The target was the Immunity MXAN-0049 protein domain-containing protein from Enterobacterales.

Target sequence: MNFYTFSSFTFGDNLIYFLDPKSRLSCFFIWNEGDGKFLSYSRPKGKMPSVLSSDIFNLHDYFPASLGIPIFSKRAKAVFERKVSSEMSFYECAVENVTETMFLCKVNNYFSIIDEEASTFRELEDGSKLIDVPAYKCDREFFIARDSIYCERIIVSQQFVDLCNEEQLNIGFERC

Starting minibinder sequence: SIERNVNALSRKYKLTDEEAEILRRMAYLAYELFKDDDDDDDDDDDDDFFFDLFDFLAKYLLRQYRRR

Here is the predicted structure of the unmutated complex.
């Protein structure tokens, strides 16, 4: 069973930066806490260093964000709502100087996908640990999932990649 | 300051020299984006504001950057 991550690393030039001073976004989207009610009256706004953001928006369907929450184009959202609707929920966001609405994605699956025995970990100064080199193992079928413990980690299945290619979405993937 | 926050996060996450340099680059970009937001000249928590932002950047870096 093949798993993939979004191919999203930049040195910051095309990253969409968000503020999350009370962790409201992280709590809802990453840690699966709260009901997201604030999103009904407050649209998150990101910023991007590149001045040609409308051109970048038109060329891509996935956008990396500083918070580790996927951002998708309207076109990609429409595809996923038709084909993956139970596993993904979408919430409007804006990017400064970009007129097109973009969508933050809540991943609704939380499964055990990290193989702790095969993964390596970095011990932090306070004695806690983070994944250094991840290894993945999962017997479940899904399109997209976060790890139930290391919730910042998202993987997609071969089915997800195949769907994106079939629908000609401009989204980059790296095989795990 | 940016350098103080980057140094603190480098210690917190035990960043390599290469990782710390990448974080520094991202932090300067992020600072330029948000330095004028809601400017309060007697707000002594400006370091906390940017520390939280840079902390997310450090976590992003640790998730996404891998050596070839």
């Amino acid at each position: 069973m093949n798993f993939y991550t979004f191919s999203s690393f930049t040195f910051g030039d095309n990253l969409i930066y968000f503020l999350d001073p009370k962790s409201r976004l992280s709590c809802f989207f990453i840690w699966n806490e709260g009901d997201g009610k604030f999103l009904s009256y407050s649209r998150p706004k990101g910023k991007m260093p590149s001045v040609l953001s409308s051109d970048i928006f038109n060329l891509h369907d996935y956008f990396p964000a500083s918070l580790g929450i996927p951002i998708f184009s309207k076109r990609a959202k429409a595809v996923f709502e038709r084909k993956v609707s139970s596993e993904m929920s979408f919430y409007e966001c804006a990017v400064e100087n970009v007129t097109e609405t973009m969508f933050l994605c809540k991943v609704n699956n939380y499964f055990s996908i990290i193989d702790e025995e095969a993964s390596t970990f970095r011990e932090l100064e306070d004695g806690s640990k983070l994944i250094d080199v991840p290894a993945y193992k999962c017997d479940r079928e899904f399109f997209i999932a976060r790890d139930s413990i290391y919730c910042e980690r998202i993987i997609v299945s071969q089915q997800f990649v195949d769907l994106c290619n079939e629908e000609q979405l401009n989204i980059g993937f790296e095989r795990c | 300051s940016i350098e103080r926050n980057v140094n603190a996060l480098s210690r917190k996450y035990k960043l390599t020299d290469e990782e710390a340099e990448i974080l520094r680059r991202m932090a300067y970009l992020a600072y330029e984006l948000f330095k004028d937001d809601d400017d309060d000249d007697d707000d002594d928590d400006d370091d906390d504001f940017f520390f939280d932002l840079f902390d997310f950047l450090a976590k992003y870096l640790l998730r996404q950057y891998r050596r070839r």

All structures and effects on binding described here were computed by structure prediction, and none was measured in a laboratory.

The first trial changed binder Phe56 to Asp, in helix 3, and the design was predicted to bind better. The phenyl ring had rested against target Ser26 and Leu67, whereas the aspartate touched only Leu67. The site apparently did not need a large hydrophobic group, although the contacts did not explain the gain. This design became the incumbent.

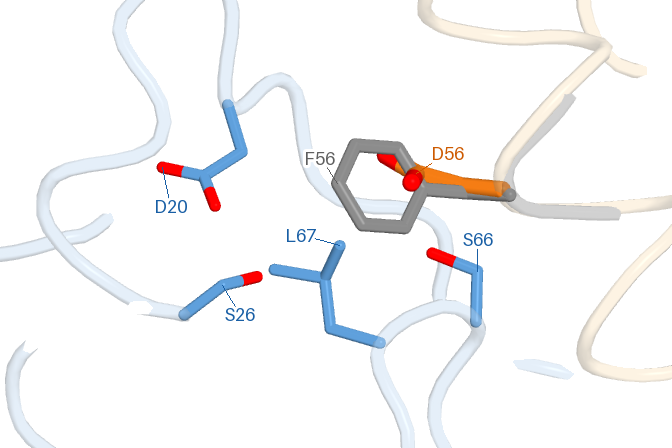
Binder Phe56 to Asp near target Ser26 and Leu67, with the old side chain gray, the new one orange and target residues blue. Each close-up shows one of several predicted models, with close polar atoms joined by dashes; the text goes by what most predictions agree on, which may be fewer bonds.

The second trial combined Met26 to Leu, Leu29 to Glu and Ala30 to Gly in binder helix 2 with Asp38 to Leu in the following loop. The modelled interaction got stronger. Leu26 settled against target Phe11, which methionine had only grazed. Position 29 exchanged contact with target Gly12 for a hydrogen bond to target Tyr17 and packing against Pro49. Gly30 largely withdrew from that tyrosine, and position 38 still had no steady partner. Elsewhere, binder Lys59 paired with target Glu152, and binder Tyr60 moved its hydrogen bond from the backbone of target Ser8 to that of Gly12. No single substitution could be credited, and all four were carried forward.

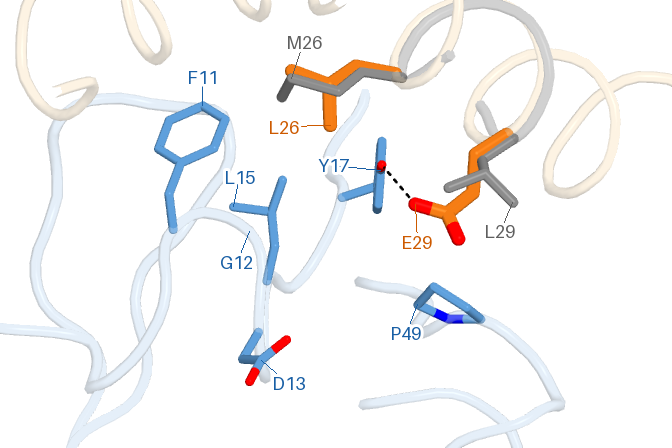
Binder Leu29 to Glu and Met26 to Leu, with target Phe11, Gly12, Tyr17 and Pro49.

In the third trial, binder Leu62 to Arg, in helix 3, was predicted to diminish binding. Leucine had scarcely reached the target. Arginine formed a salt bridge with target Asp132 and a hydrogen bond to the Ile131 backbone, but lay against the similarly charged Arg122. Binder Lys59 and Tyr60 also lost their bonds to target Glu152 and Gly12, which may have outweighed the gains. Leu62 stayed.

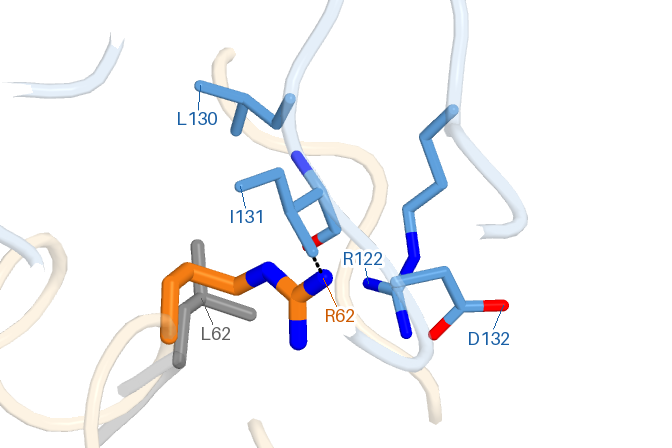
Binder Leu62 to Arg, with target Arg122, Leu130, Ile131 and Asp132.

The fourth trial changed binder Lys12 to Tyr, Asp56 to Glu, Leu62 to Asn and Arg63 to Glu, and the modelled interaction got much weaker. In helix 1, position 12 traded a backbone hydrogen bond with target Glu125 for contacts with Leu124 and Asp126. Asn62 touched target Leu130, and Glu56 approached target Asp20. Glu63 paired with target Arg153 but faced Glu152, the arginine's former partner, with a like charge. Repulsion between carboxylates plausibly contributed, and the set was discarded.

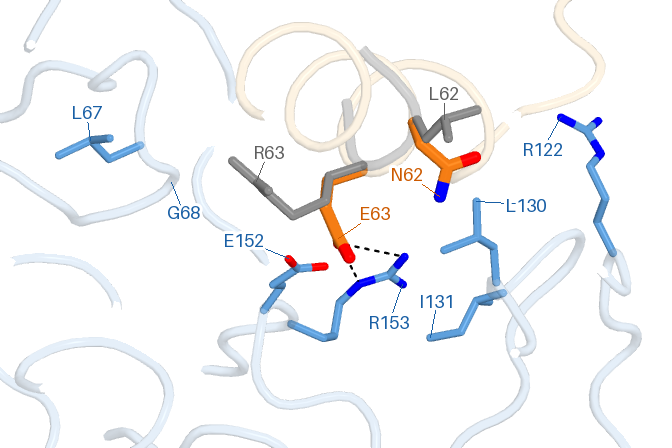
Binder Arg63 to Glu and Leu62 to Asn, with target Leu130, Glu152 and Arg153.

The fifth trial, binder Lys14 to Arg, left predicted binding about the same. From the loop after helix 1, either long, basic residue lay against target Leu124, and the guanidinium group found no new partner. The incumbent stood.

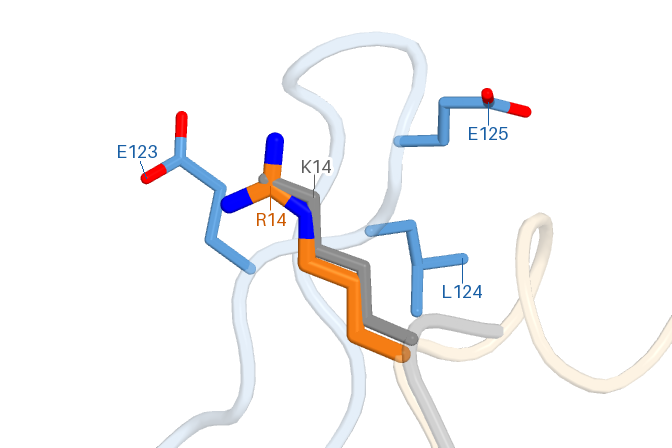
Binder Lys14 to Arg, beside target Glu123, Leu124 and Glu125.

The sixth trial made two substitutions in binder helix 3, Phe49 to Ile and Asp52 to Ser, which together were predicted to boost binding. Isoleucine preserved the contact with target Leu19 and added Pro21. Serine also fitted against that proline, which aspartate had only brushed. A branched aliphatic group and a small, uncharged neighbor may have suited this nonpolar patch better, though their effects were not separated. Both entered the incumbent.

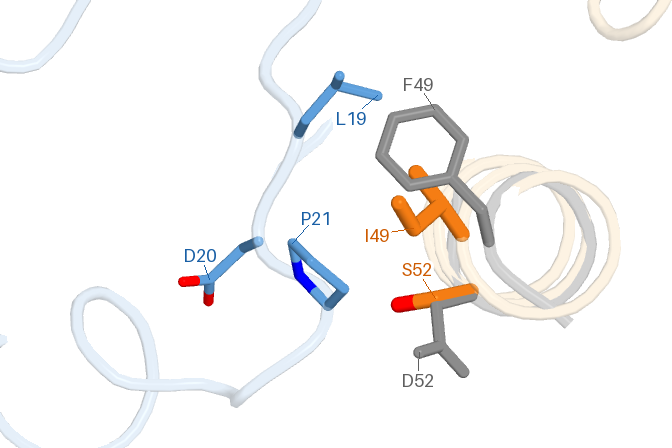
Binder Phe49 to Ile and Asp52 to Ser, with target Leu19, Asp20 and Pro21.

With binder Gly30 to Ile, the seventh trial's design was predicted to bind far worse. Isoleucine pressed against target Tyr17, but binder Glu29 lost its hydrogen bond to that tyrosine and its contact with target Pro49, and binder Leu33 came off the ring. The added bulk probably crowded the space around Tyr17. Glycine was retained.

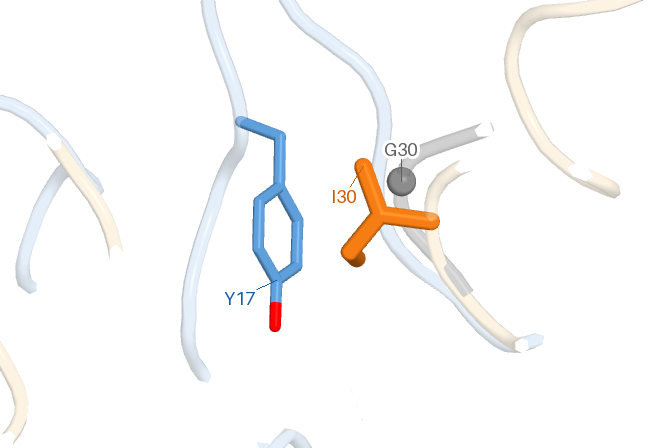
Binder Gly30 to Ile, beside target Tyr17.

In the eighth trial, binder Leu61 to Ile, in helix 3, made no appreciable difference to the modelled interaction. Both this position and binder Leu26 lost their hold on target Phe11, while the backbone of binder Lys14 gained a hydrogen bond to target Arg122. Other binder residues around Phe11 may have made the losses tolerable. The substitution was not adopted.

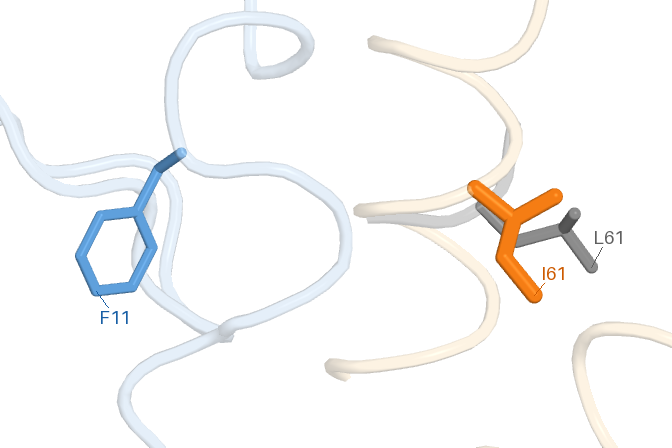
Binder Leu61 to Ile, near target Phe11.

The ninth trial paired Asp46 to Ala with Lys59 to Arg in binder helix 3, and predicted binding was essentially unchanged. Neither residue at position 46 engaged the target consistently, and arginine supplied the same salt bridge to target Glu152 as lysine. The incumbent remained.

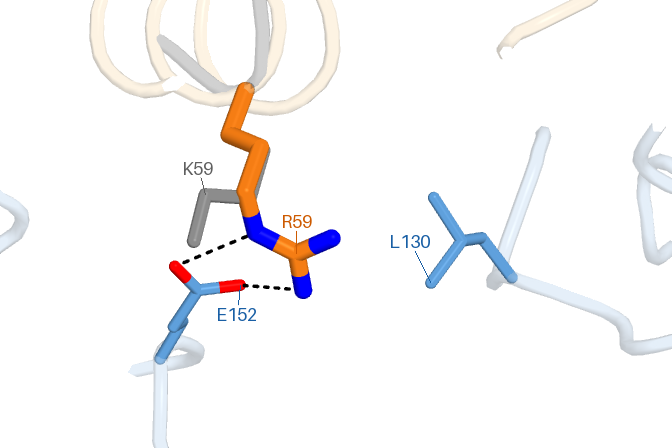
Binder Lys59 to Arg, with target Leu130 and Glu152.

The tenth trial brought together binder Lys14 to Arg, Leu57 to Tyr, Lys59 to Arg and Leu62 to Val, and was predicted to diminish binding sharply. Tyr57 kept leucine's contact with target Tyr17 and added Ser66, and Val62 met target Leu130. However, binder Leu26 and Ile49 parted from target Phe11 and Leu19, respectively. Since both arginines had been tolerated earlier, the larger residue at 57 or the β-branched one at 62 was the likelier cause. None was kept.

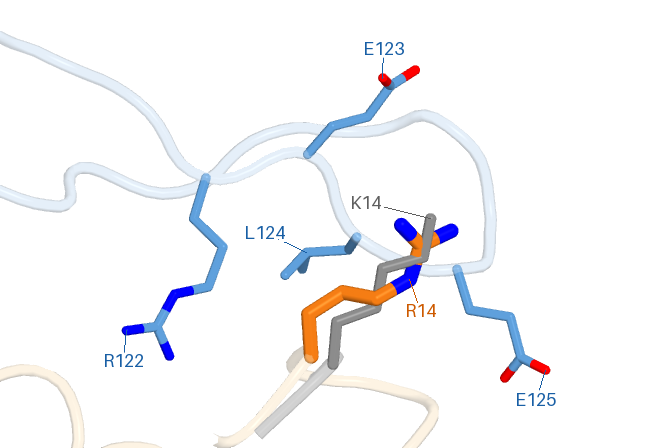
Binder Lys14 to Arg, with target Arg122 through Glu125.

The eleventh trial changed binder Arg68 to Gln, and the modelled interaction stayed about as strong. This C-terminal position had no lasting contact with the target in either form. Arginine remained.

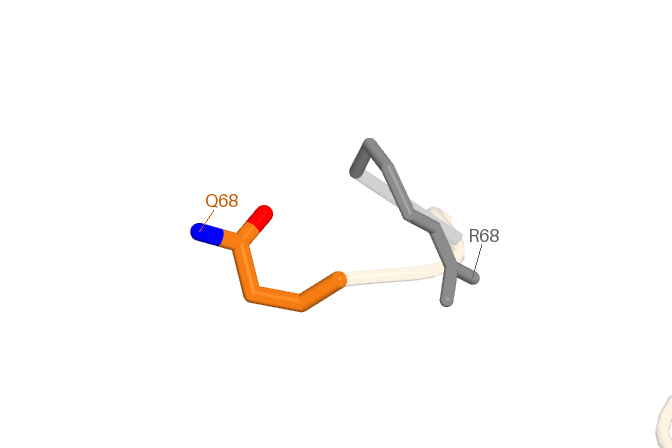
Binder Arg68 to Gln, with no target residue near enough to be drawn.

In the twelfth trial, binder Leu62 to Phe gave a design predicted to bind worse. The ring lay against target Arg122 and Leu130, which leucine had hardly touched. As with arginine here, binder Lys59 and Tyr60 lost their bonds to target Glu152 and Gly12, and this time binder Leu26 also left target Phe11. Similar losses from charged and neutral residues suggested that bulk at 62 shifted the interface. The incumbent was unchanged.

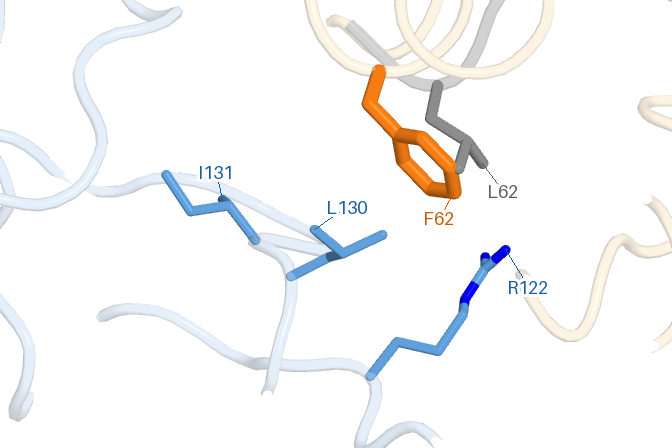
Binder Leu62 to Phe, with target Arg122, Leu130 and Ile131.

The thirteenth trial introduced binder Phe34 to Trp, Ser52 to Gln, Leu53 to Tyr and Arg67 to Ile, and the modelled interaction became far weaker. Trp34 extended to target Lys45 and Gly46, and Tyr53 reached target Tyr17 as well as Leu19. Gln52 only skimmed target Pro21, and Ile67 gave up the salt bridge to target Asp132. Binder Lys59 and Tyr60 again lost their bonds. The larger aromatics may have displaced the helices, but no cause was isolated, and the set was dropped.

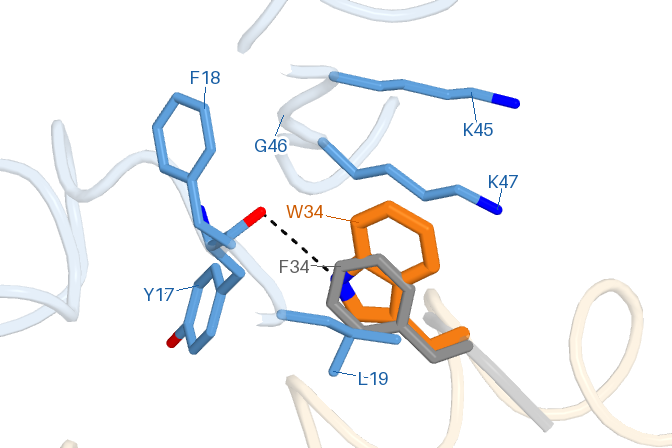
Binder Phe34 to Trp, with target Tyr17 through Leu19 and Lys45 through Lys47.

The fourteenth trial changed binder Lys12 to Ser, Lys14 to Glu, Leu53 to Ile and Arg66 to Lys, and the design was predicted to bind much worse. Ser12 lacked the backbone hydrogen bond to target Glu125, and Glu14 exchanged packing against target Leu124 for a backbone bond to Arg122. Position 66 stayed peripheral. Ile53 still touched target Leu19, but binder Ile49 lost that contact and binder Ser52 left target Pro21. Loosening in both regions could account for the result. The incumbent stood.

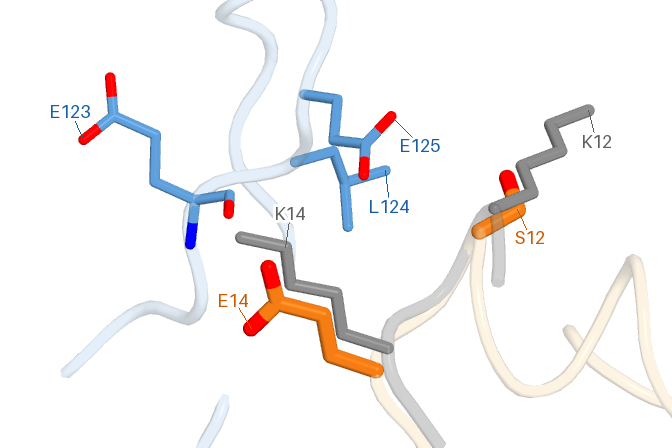
Binder Lys14 to Glu and Lys12 to Ser, with target Glu123, Leu124 and Glu125.

In the fifteenth trial, binder Glu19 to Gln, Phe34 to Val, Leu57 to Met and Lys59 to Ile were predicted to diminish binding greatly. The binder could not be placed reliably, so its new contacts were unknown. The substitutions removed the charges that had paired with target Arg122 and Glu152 and altered residues lying against target Tyr17, perhaps disturbing too many anchors at once. None was carried forward.

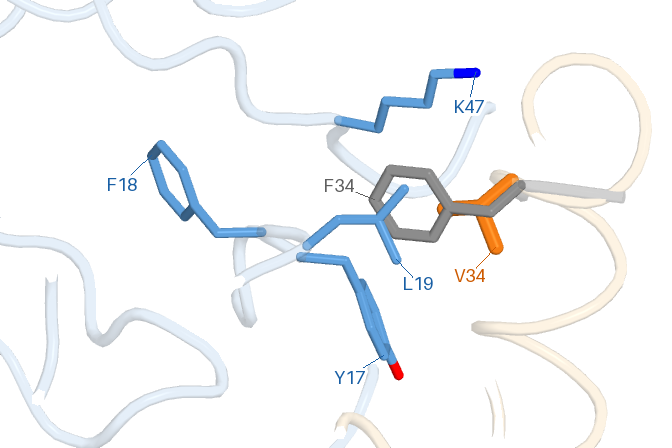
Binder Phe34 to Val, with target Tyr17, Phe18, Leu19 and Lys47.

The best design was the incumbent from the sixth trial, carrying Met26 to Leu, Leu29 to Glu, Ala30 to Gly, Asp38 to Leu, Phe49 to Ile, Asp52 to Ser and Phe56 to Asp. It was predicted to bind far better than the starting design, with a confidently modelled interface.

Final sequence: SIERNVNALSRKYKLTDEEAEILRRLAYEGYELFKDDLDDDDDDDDDDIFFSLFDDLAKYLLRQYRRR

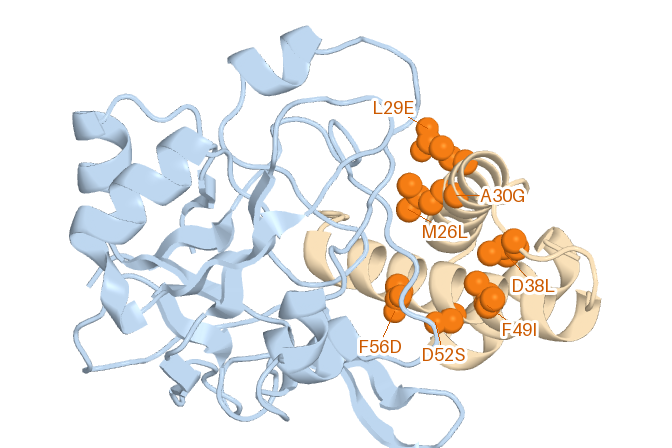
The final complex, with the target pale blue, the binder pale orange and side chains that differ from the start as orange spheres.

The predictions favored a binder that covered target Phe11, Tyr17 and Leu19 without crowding them. Binder Ile22, Leu26, Tyr60 and Tyr65 helped surround Phe11, while hydrophobic residues at 33, 34, 53 and 57 covered Tyr17 and Leu19. The preferred combinations included a hydrogen-bond acceptor at binder position 29, a minimal residue at 30, and an aliphatic residue at 49 with a small neutral one at 52. Aspartate was favored over phenylalanine at 56.

Around this core, the favored design matched binder Glu19 to target Arg122, Asp37 to target Lys47, basic residues at 59 and 63 to target Glu152, and Arg67 to target Asp132. It also kept hydrogen bonds from binder Lys12 and Tyr60 to the backbone of target Glu125 and Gly12. The predictions disfavored bulk at binder position 30 and residues larger than leucine at 62. Less certainly, because they were tested only in combinations, they disfavored larger aromatics at 34, 53 and 57 and an acid facing target Glu152. Added contacts generally did not improve predicted binding when they came from bulkier side chains that disturbed established ones.